Scientist: This site on a PhnB-like domain-containing protein from Staphylococcaceae mixes methionines and aromatic rings with polar and charged groups. A binder has to cover the greasy parts while leaving the polar ones partners or access to water.

The target sequence is MTQLIPYLSFESAKEALAYYEDVFEATDVNRLPVGKEQAGQFGVDPEQAEEMTMHSEFKVAGHKLYAADRFGKAGDFNNSMTLSLNWDKSNAEDTAAMTELFNKVAAHDDTKVHMPIEEQFWGGVMGALDDKYGVHWMFNGN

The starting minibinder, of 64 residues, is SRELKRRLRQLLKNIMSSMMAGLIRLRFYNMSDEEFKKRKKEFMEDMKRMYEEFLKEIERIEDQ

Predicted complex (target, then binder):
């Protein structure tokens, strides 16, 4: 079965993983650092290699994402991508869990809330926010 | 025809959700919070009119 997995790049994926684990309650966090023997290939100091991330994975709400360092490239997440967490609104447990997650993330000072999570006139539940790194998240229960 | 009505009502809800998702994406472009709130309010009013009109048409379908 084919999977689509977002691959995110950070100044420090090690720090980003800690953020997603703490703030988004990410699970299944697994990090592959740059090996000391591979440091030259990545243009990093061997003594700093362990702090640099070659590849990692984590899950948000049960969905897998990948993450790695930019290795000196500057960049912000662009506006062409939004990660949408969608669920069946009729599932009360999922609706409660997703609402609770949104509100937990929204409570952090570094979060920019575009639309507070709430039920809409058609019965669906929607919210939207940017996380600390500028990643766009949409929450959509319908 | 009851099953058709149920499916059409769900499609209408999906369309509303999709329209709102599209509007939210405008916030990610160079738009102030104030301008977004104004556009959202006007868009929601239009959405409500569409929702009510389509719902009325769905309910006019003969039950069989």

How do they meet?

Colleague: The binder's first helix lies across the target's strands, with Met20, Ile24 and Phe28 against a surface that includes target His114, Met115, Met126 and Met138. Both binder helices touch a target loop carrying Phe121 and Trp122. Every residue we discuss numbered 79 or above is the target's, and the rest are the binder's. The structures and binding outcomes are all predictions, with no measurements behind them.

Scientist: Take that design as the template, meaning the best so far. What happens with R2K in the first helix and M47N in the second?

Colleague: The pair is predicted to strengthen binding, and this variant becomes the template. Position 2 has no lasting contact either way. Met47 rests against target Phe121 and Trp122, whereas Asn47 only grazes Phe121. Elsewhere, Arg27 gains a hydrogen bond to target His114, Phe28 reaches Ala128, and Phe36 meets Met115. The binder may settle differently, though neither mutation can be credited alone.

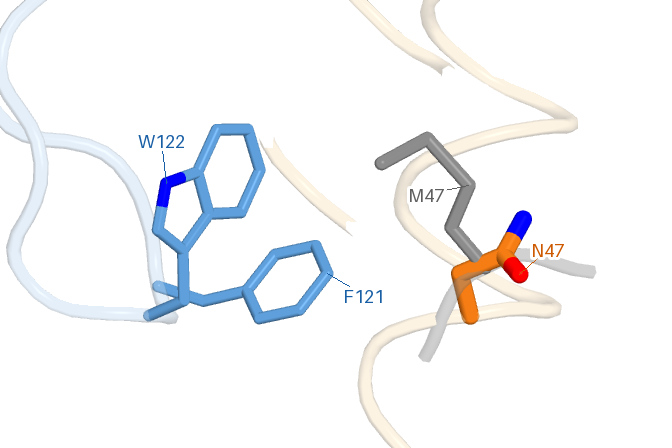
M47N beside target Phe121 and Trp122, with the old side chain gray, the new one orange and target residues blue. Each close-up shows one of several predicted models, with close polar atoms joined by dashes; the text goes by what most predictions agree on, which may be fewer bonds.

Scientist: What about M20I, in the first helix?

Colleague: Predicted affinity falls sharply. Met20 touches target Met115, Trp122 and Met126, and isoleucine loses Met115. Binder Phe36 also leaves Met115, and Phe43 leaves Phe121 and Trp122. Isoleucine is hydrophobic too, but it branches near the backbone and may fit poorly where flexible methionine can bend.

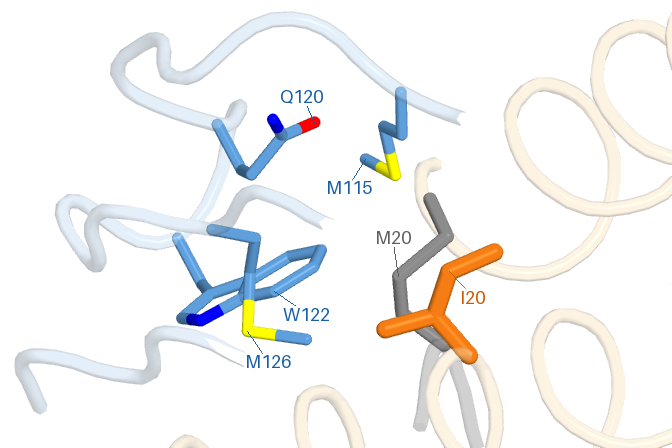
M20I among target Met115, Gln120, Trp122 and Met126.

Scientist: And R25K, further along that helix?

Colleague: Predicted affinity is essentially unchanged, so the template keeps arginine. There, Arg25 only brushes target Met138, while lysine lies against Met138 and Thr82 and hydrogen-bonds to the latter. The added contacts bring no evident benefit.

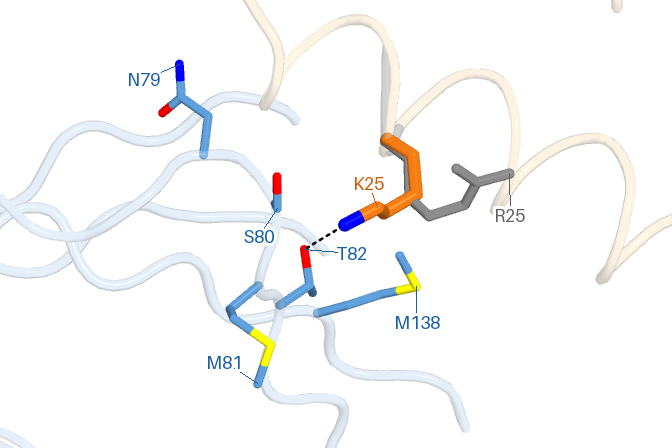
R25K near target Asn79, Thr82 and Met138.

Scientist: How does M16L in the first helix fare with F43Y in the second?

Colleague: That variant is predicted to bind worse. Both positions touch target Phe121 and Trp122 before and after, so the contacts don't explain it. Leucine adds a branch and tyrosine a hydroxyl, and either might sit less comfortably against those rings.

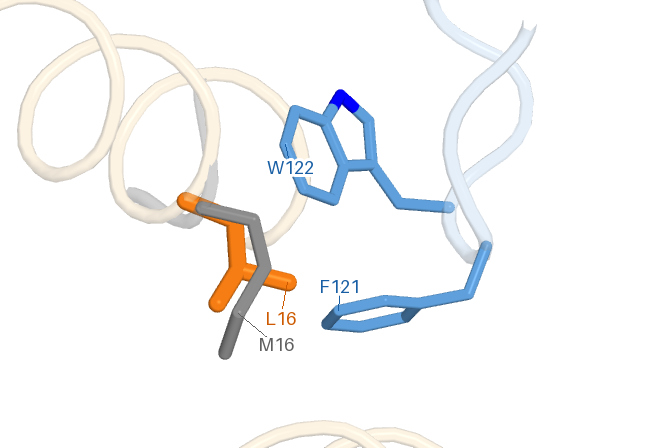
M16L beside target Phe121 and Trp122.

Scientist: Suppose we combine K13N and K40L, one in each helix.

Colleague: The combination is computed to be strongly unfavorable. In the template, Lys13 leans on target Trp122 and Lys40 on Met115, a reminder that lysine's long hydrocarbon stem can cover nonpolar surfaces. The variant has no reliably predicted placement, so I can't describe its contacts or separate the mutations.

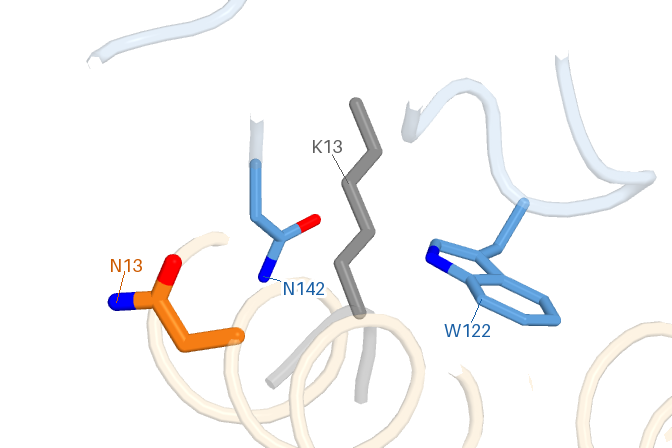
K13N near target Trp122 and Asn142, with the variant overlaid on the template's pose.

Scientist: What of M16I with Y29H, in the loop between the helices?

Colleague: Predicted affinity is lower. Ile16 still meets target Phe121 and Trp122, and His29 meets Asn79 as tyrosine does. Isoleucine's lower helix preference or histidine's smaller ring could matter, but the unchanged partners leave the cause open.

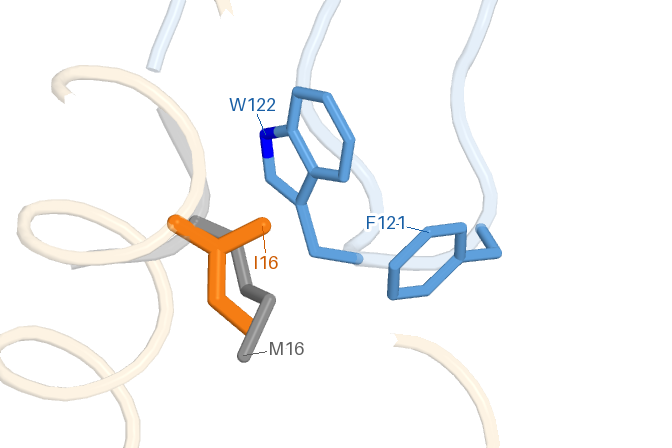
M16I next to target Phe121 and Trp122.

Scientist: And M16P with I24V, both in the first helix?

Colleague: Together they are predicted to weaken binding. Pro16 keeps both aromatic partners, though proline lacks the backbone hydrogen that a helix uses for bonding. The shorter Val24 retains target Ala128 and Met138 but loses Met115. Binder Ser17 shifts its hydrogen bond from Asn140 to Asn142, Asn14 loses its bond to Asn142, and Phe28 reaches Asp130. Helix strain and reduced packing are both plausible causes.

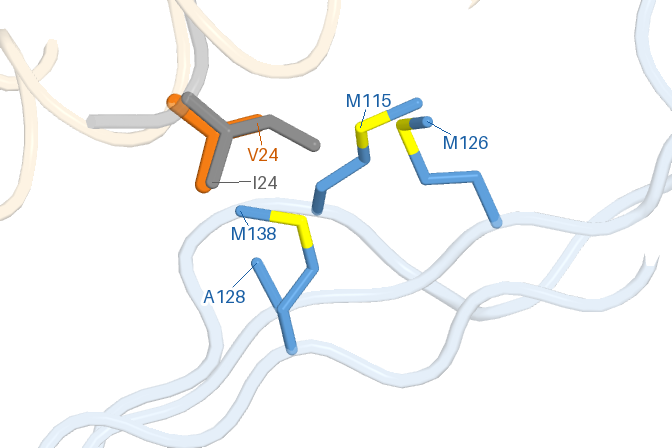
I24V among target Met115, Met126, Ala128 and Met138.

Scientist: What do R27A in the first helix and K48N in the second do?

Colleague: They are computed to be unfavorable. Alanine removes a positive charge near target Lys112 and still touches His114, but gives up arginine's hydrogen bond to it. Position 48 stays against Phe121. Binder Asp33 gains a salt bridge with Lys112, and Tyr29 a hydrogen bond to the Asn79 backbone, apparently without making up for what is lost.

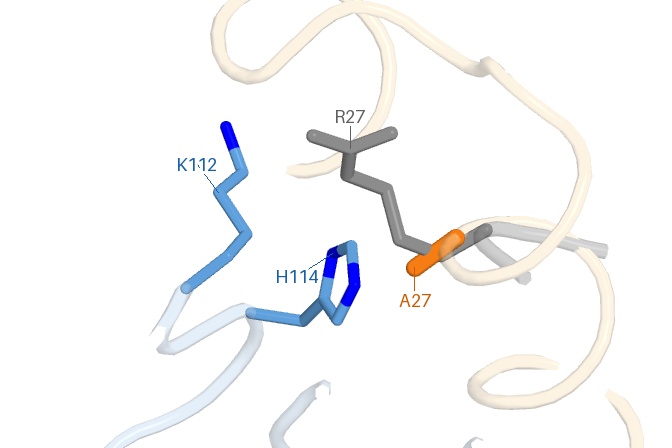
R27A beside target Lys112 and His114.

Scientist: How about K13S alone?

Colleague: Predicted binding stays about level, and Lys13 remains in the template. Serine trades lysine's contact with target Trp122 for a hydrogen bond to Asn142, which may be a roughly even exchange.

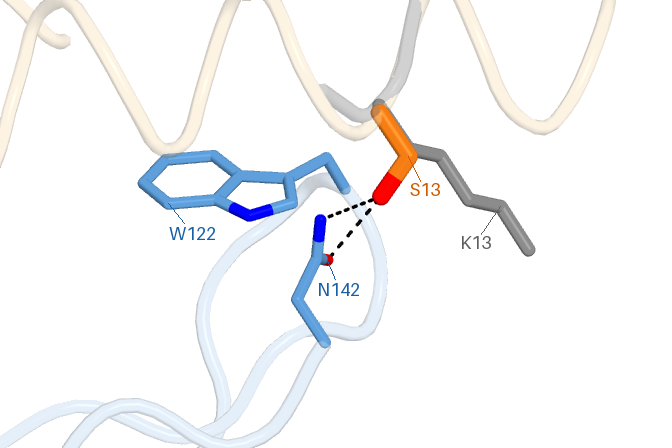
K13S near target Trp122 and Asn142.

Scientist: What follows from F28K, at the end of the first helix, with Y51V in the second?

Colleague: Predicted affinity is far lower. Phe28 nestles among target Thr82, His114, Ala128, His136 and Trp137. Lysine keeps only the histidines, hydrogen-bonding to His136. Val51 still touches Phe121 and Trp122. Binder Ile24 loses Met138 and Phe36 loses Met115, although Lys13, Ser17 and Asn47 gain contacts. Removing broad aromatic surfaces probably hurts, but each ring's share is unknown.

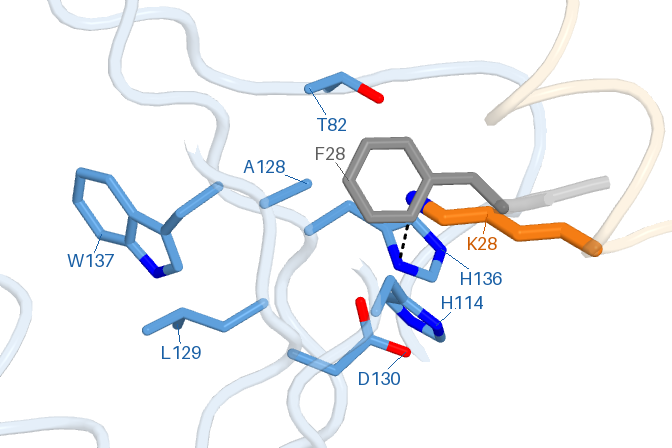
F28K among target Thr82, His114, Ala128, His136 and Trp137.

Scientist: And M16D together with M20H?

Colleague: They are predicted to weaken binding greatly. Between them, the methionines cover target Phe121, Trp122, Met115 and Met126. No dependable bound arrangement emerges for the variant. My inference is that a carboxylate and a polar ring are costly to pull out of water onto such a greasy patch.

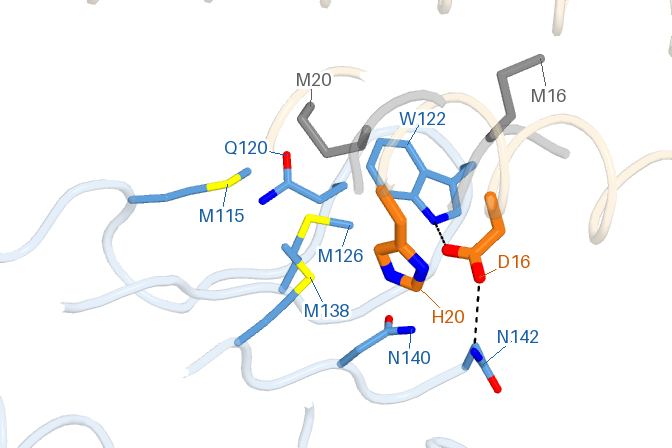
M20H and M16D, with target residues including Met115, Trp122 and Met126.

Scientist: What does F36L do in the second helix?

Colleague: Predicted affinity falls. Phe36 rests on target Met115, while leucine touches His114 instead. Binder Ile24 and Phe28 both lose Ala128, and Phe28 also loses Thr82. That suggests the ring helps hold neighboring side chains against the strands.

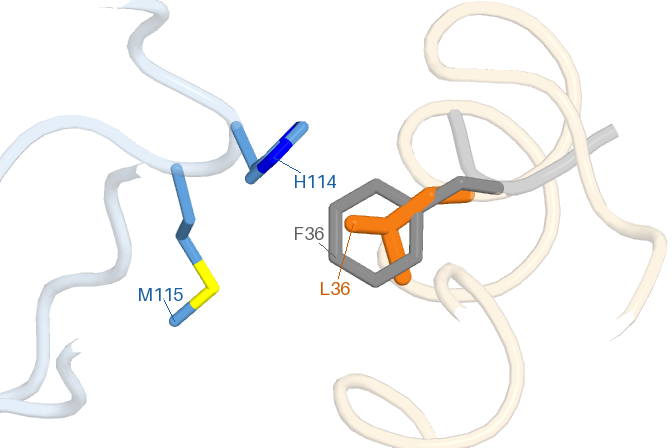
F36L beside target His114 and Met115.

Scientist: And R27K?

Colleague: It is computed to be favorable, and the variant becomes the template. Like arginine, lysine touches target His114, hydrogen-bonds to it and sits near the positive Lys112. The addition is a salt bridge from binder Asp33 to Lys112. That bridge also appears in the variant containing R27A, so the benefit may lie in gaining it while keeping the His114 bond.

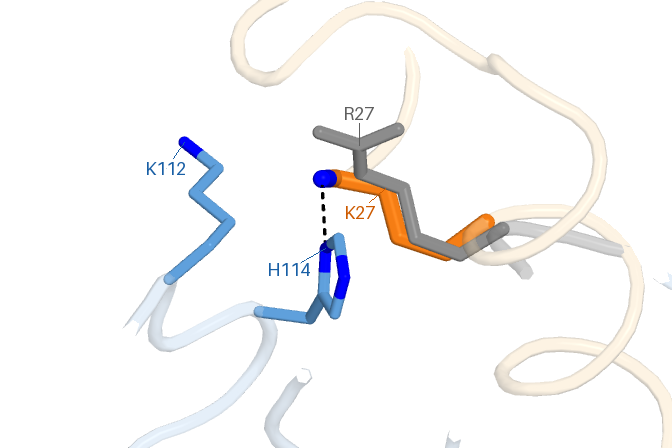
R27K beside target Lys112 and His114.

Scientist: From there, what about Y29P in the loop and D33E in the second helix?

Colleague: The variant is predicted to bind much worse. Glu33 preserves the bridge to target Lys112, but Pro29 hardly reaches Asn79, tyrosine's partner. Binder Phe28 moves off Thr82 and Ala128 onto Asn79, and Phe36 loses Met115. Proline may reshape the turn, though the longer glutamate could contribute.

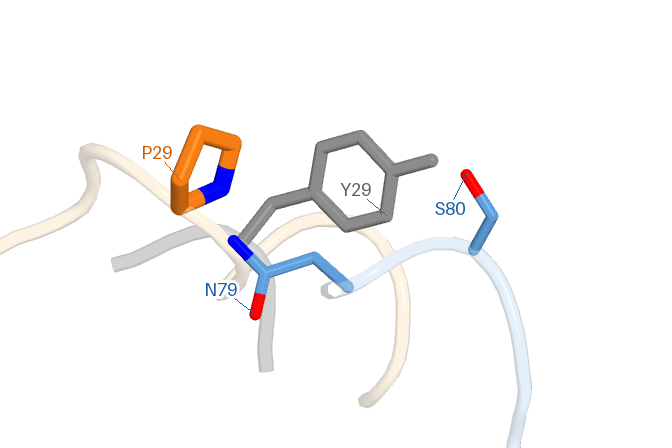
Y29P near target Asn79 and Ser80.

Scientist: How does M20I behave on this template?

Colleague: Again, predicted affinity falls steeply. Here Met20 touches target Trp122 and Met126, and isoleucine keeps both and adds Met115, so losing Met115 at this position can't explain both results. Binder Phe28 loses Ala128, Lys40 loses its salt bridge with Glu118, and Phe43 leaves Trp122. That last loss occurs in both M20I variants, suggesting that the branched side chain disturbs the packing around it.

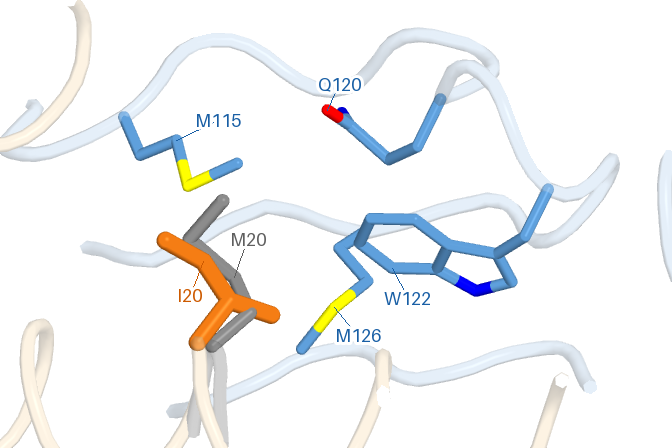
M20I with target Met115, Gln120, Trp122 and Met126.

Scientist: What about Q10R in the first helix and M44V in the second?

Colleague: Predicted affinity rises, and both mutations enter the template. Gln10 only skims target Asn142, whereas the longer arginine hydrogen-bonds to its backbone. Val44 touches Phe121 as methionine does. The new bond is a plausible reason, but no variant isolates it.

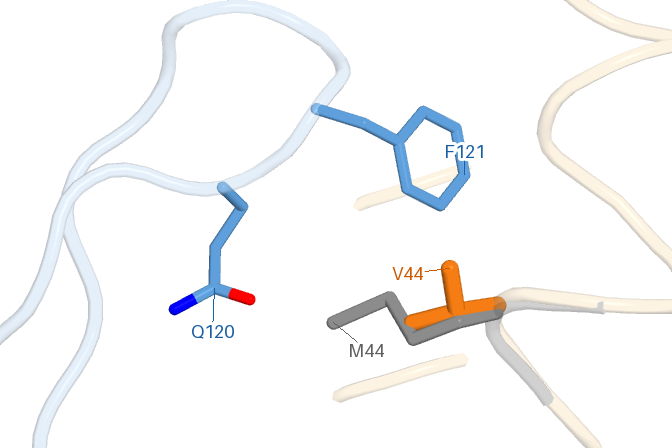
M44V beside target Gln120 and Phe121.

Scientist: And R10N with K13L?

Colleague: That pair is predicted to weaken binding. Asn10 has no persistent target contact, and Leu13 keeps Trp122 but lacks the backbone hydrogen bond that links Lys13 to Asn142 in this template. Both positions thus let go of target Asn142, which may account for the result.

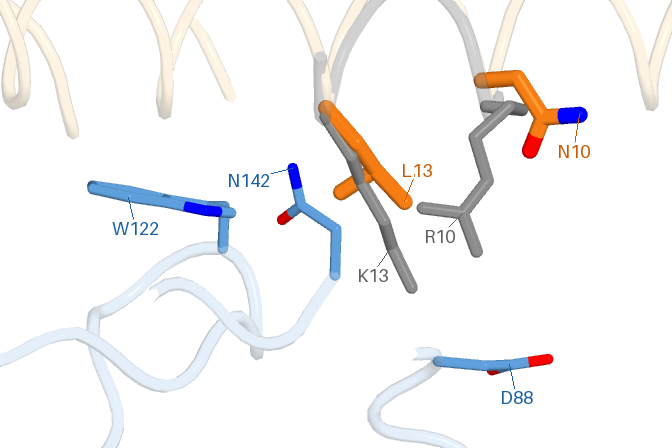
K13L and R10N near target Asp88, Trp122 and Asn142.

Scientist: What happens with Y51I alone?

Colleague: Predicted affinity is lower. Tyr51 lies against target Phe121 and Trp122 and hydrogen-bonds to the Trp122 backbone, while isoleucine keeps only Phe121. Binder Arg10 gains a salt bridge with Asp88, Met20 reaches Met115 and Asn47 meets Phe121, yet these apparently don't replace tyrosine's ring and hydroxyl.

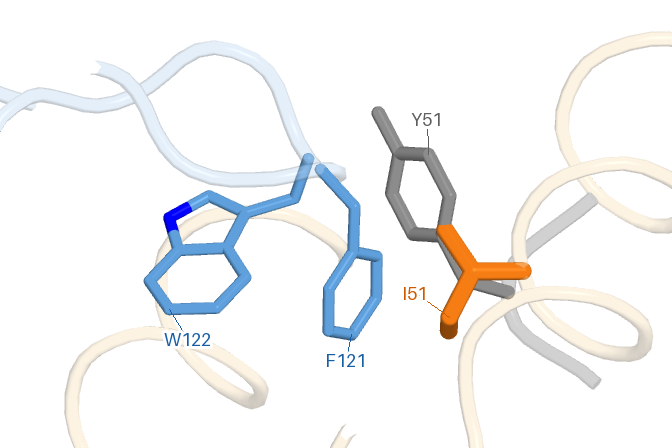
Y51I beside target Phe121 and Trp122.

Scientist: Which design comes out best overall?

Colleague: The one carrying R2K, Q10R, R27K, M44V and M47N. It is predicted to bind far better than the start, and its interface is modelled with confidence.

Its sequence is SKELKRRLRRLLKNIMSSMMAGLIRLKFYNMSDEEFKKRKKEFVEDNKRMYEEFLKEIERIEDQ

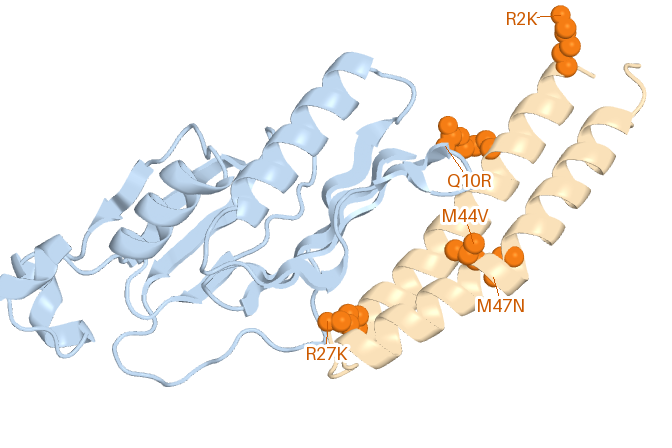
The whole final complex, with the target pale blue, the binder pale orange and side chains that differ from the start as orange spheres.

Scientist: So what does this target want from a binder?

Colleague: The predictions favor well-fitted hydrophobic cover in two places. Over the target's strands, that means flexible, unbranched Met20, supported by Ile24 and the rings of Phe28 and Phe36. Around target Phe121 and Trp122, it means Met16, Phe43 and Tyr51, with smaller residues tolerated at binder positions 44 and 47. The evidence is cleanest for Met20, Phe36 and Tyr51, each changed alone.

At the edges, they favor polar side chains that reach a partner: Lys27 to target His114, Asp33 to Lys112, Lys40 to Glu118, and probably Arg10 to Asn142. Serine at 13 and lysine at 25 make little difference.

The predictions argue against isoleucine at 20 and against aliphatic replacements for the rings at 36 and 51. Less certainly, since these mutations come in pairs, they disfavor charged or polar residues at 16, 20 and 28, and proline at 16 or 29. On this surface, a hydrophobic side chain also seems to need a shape that keeps its neighbors seated.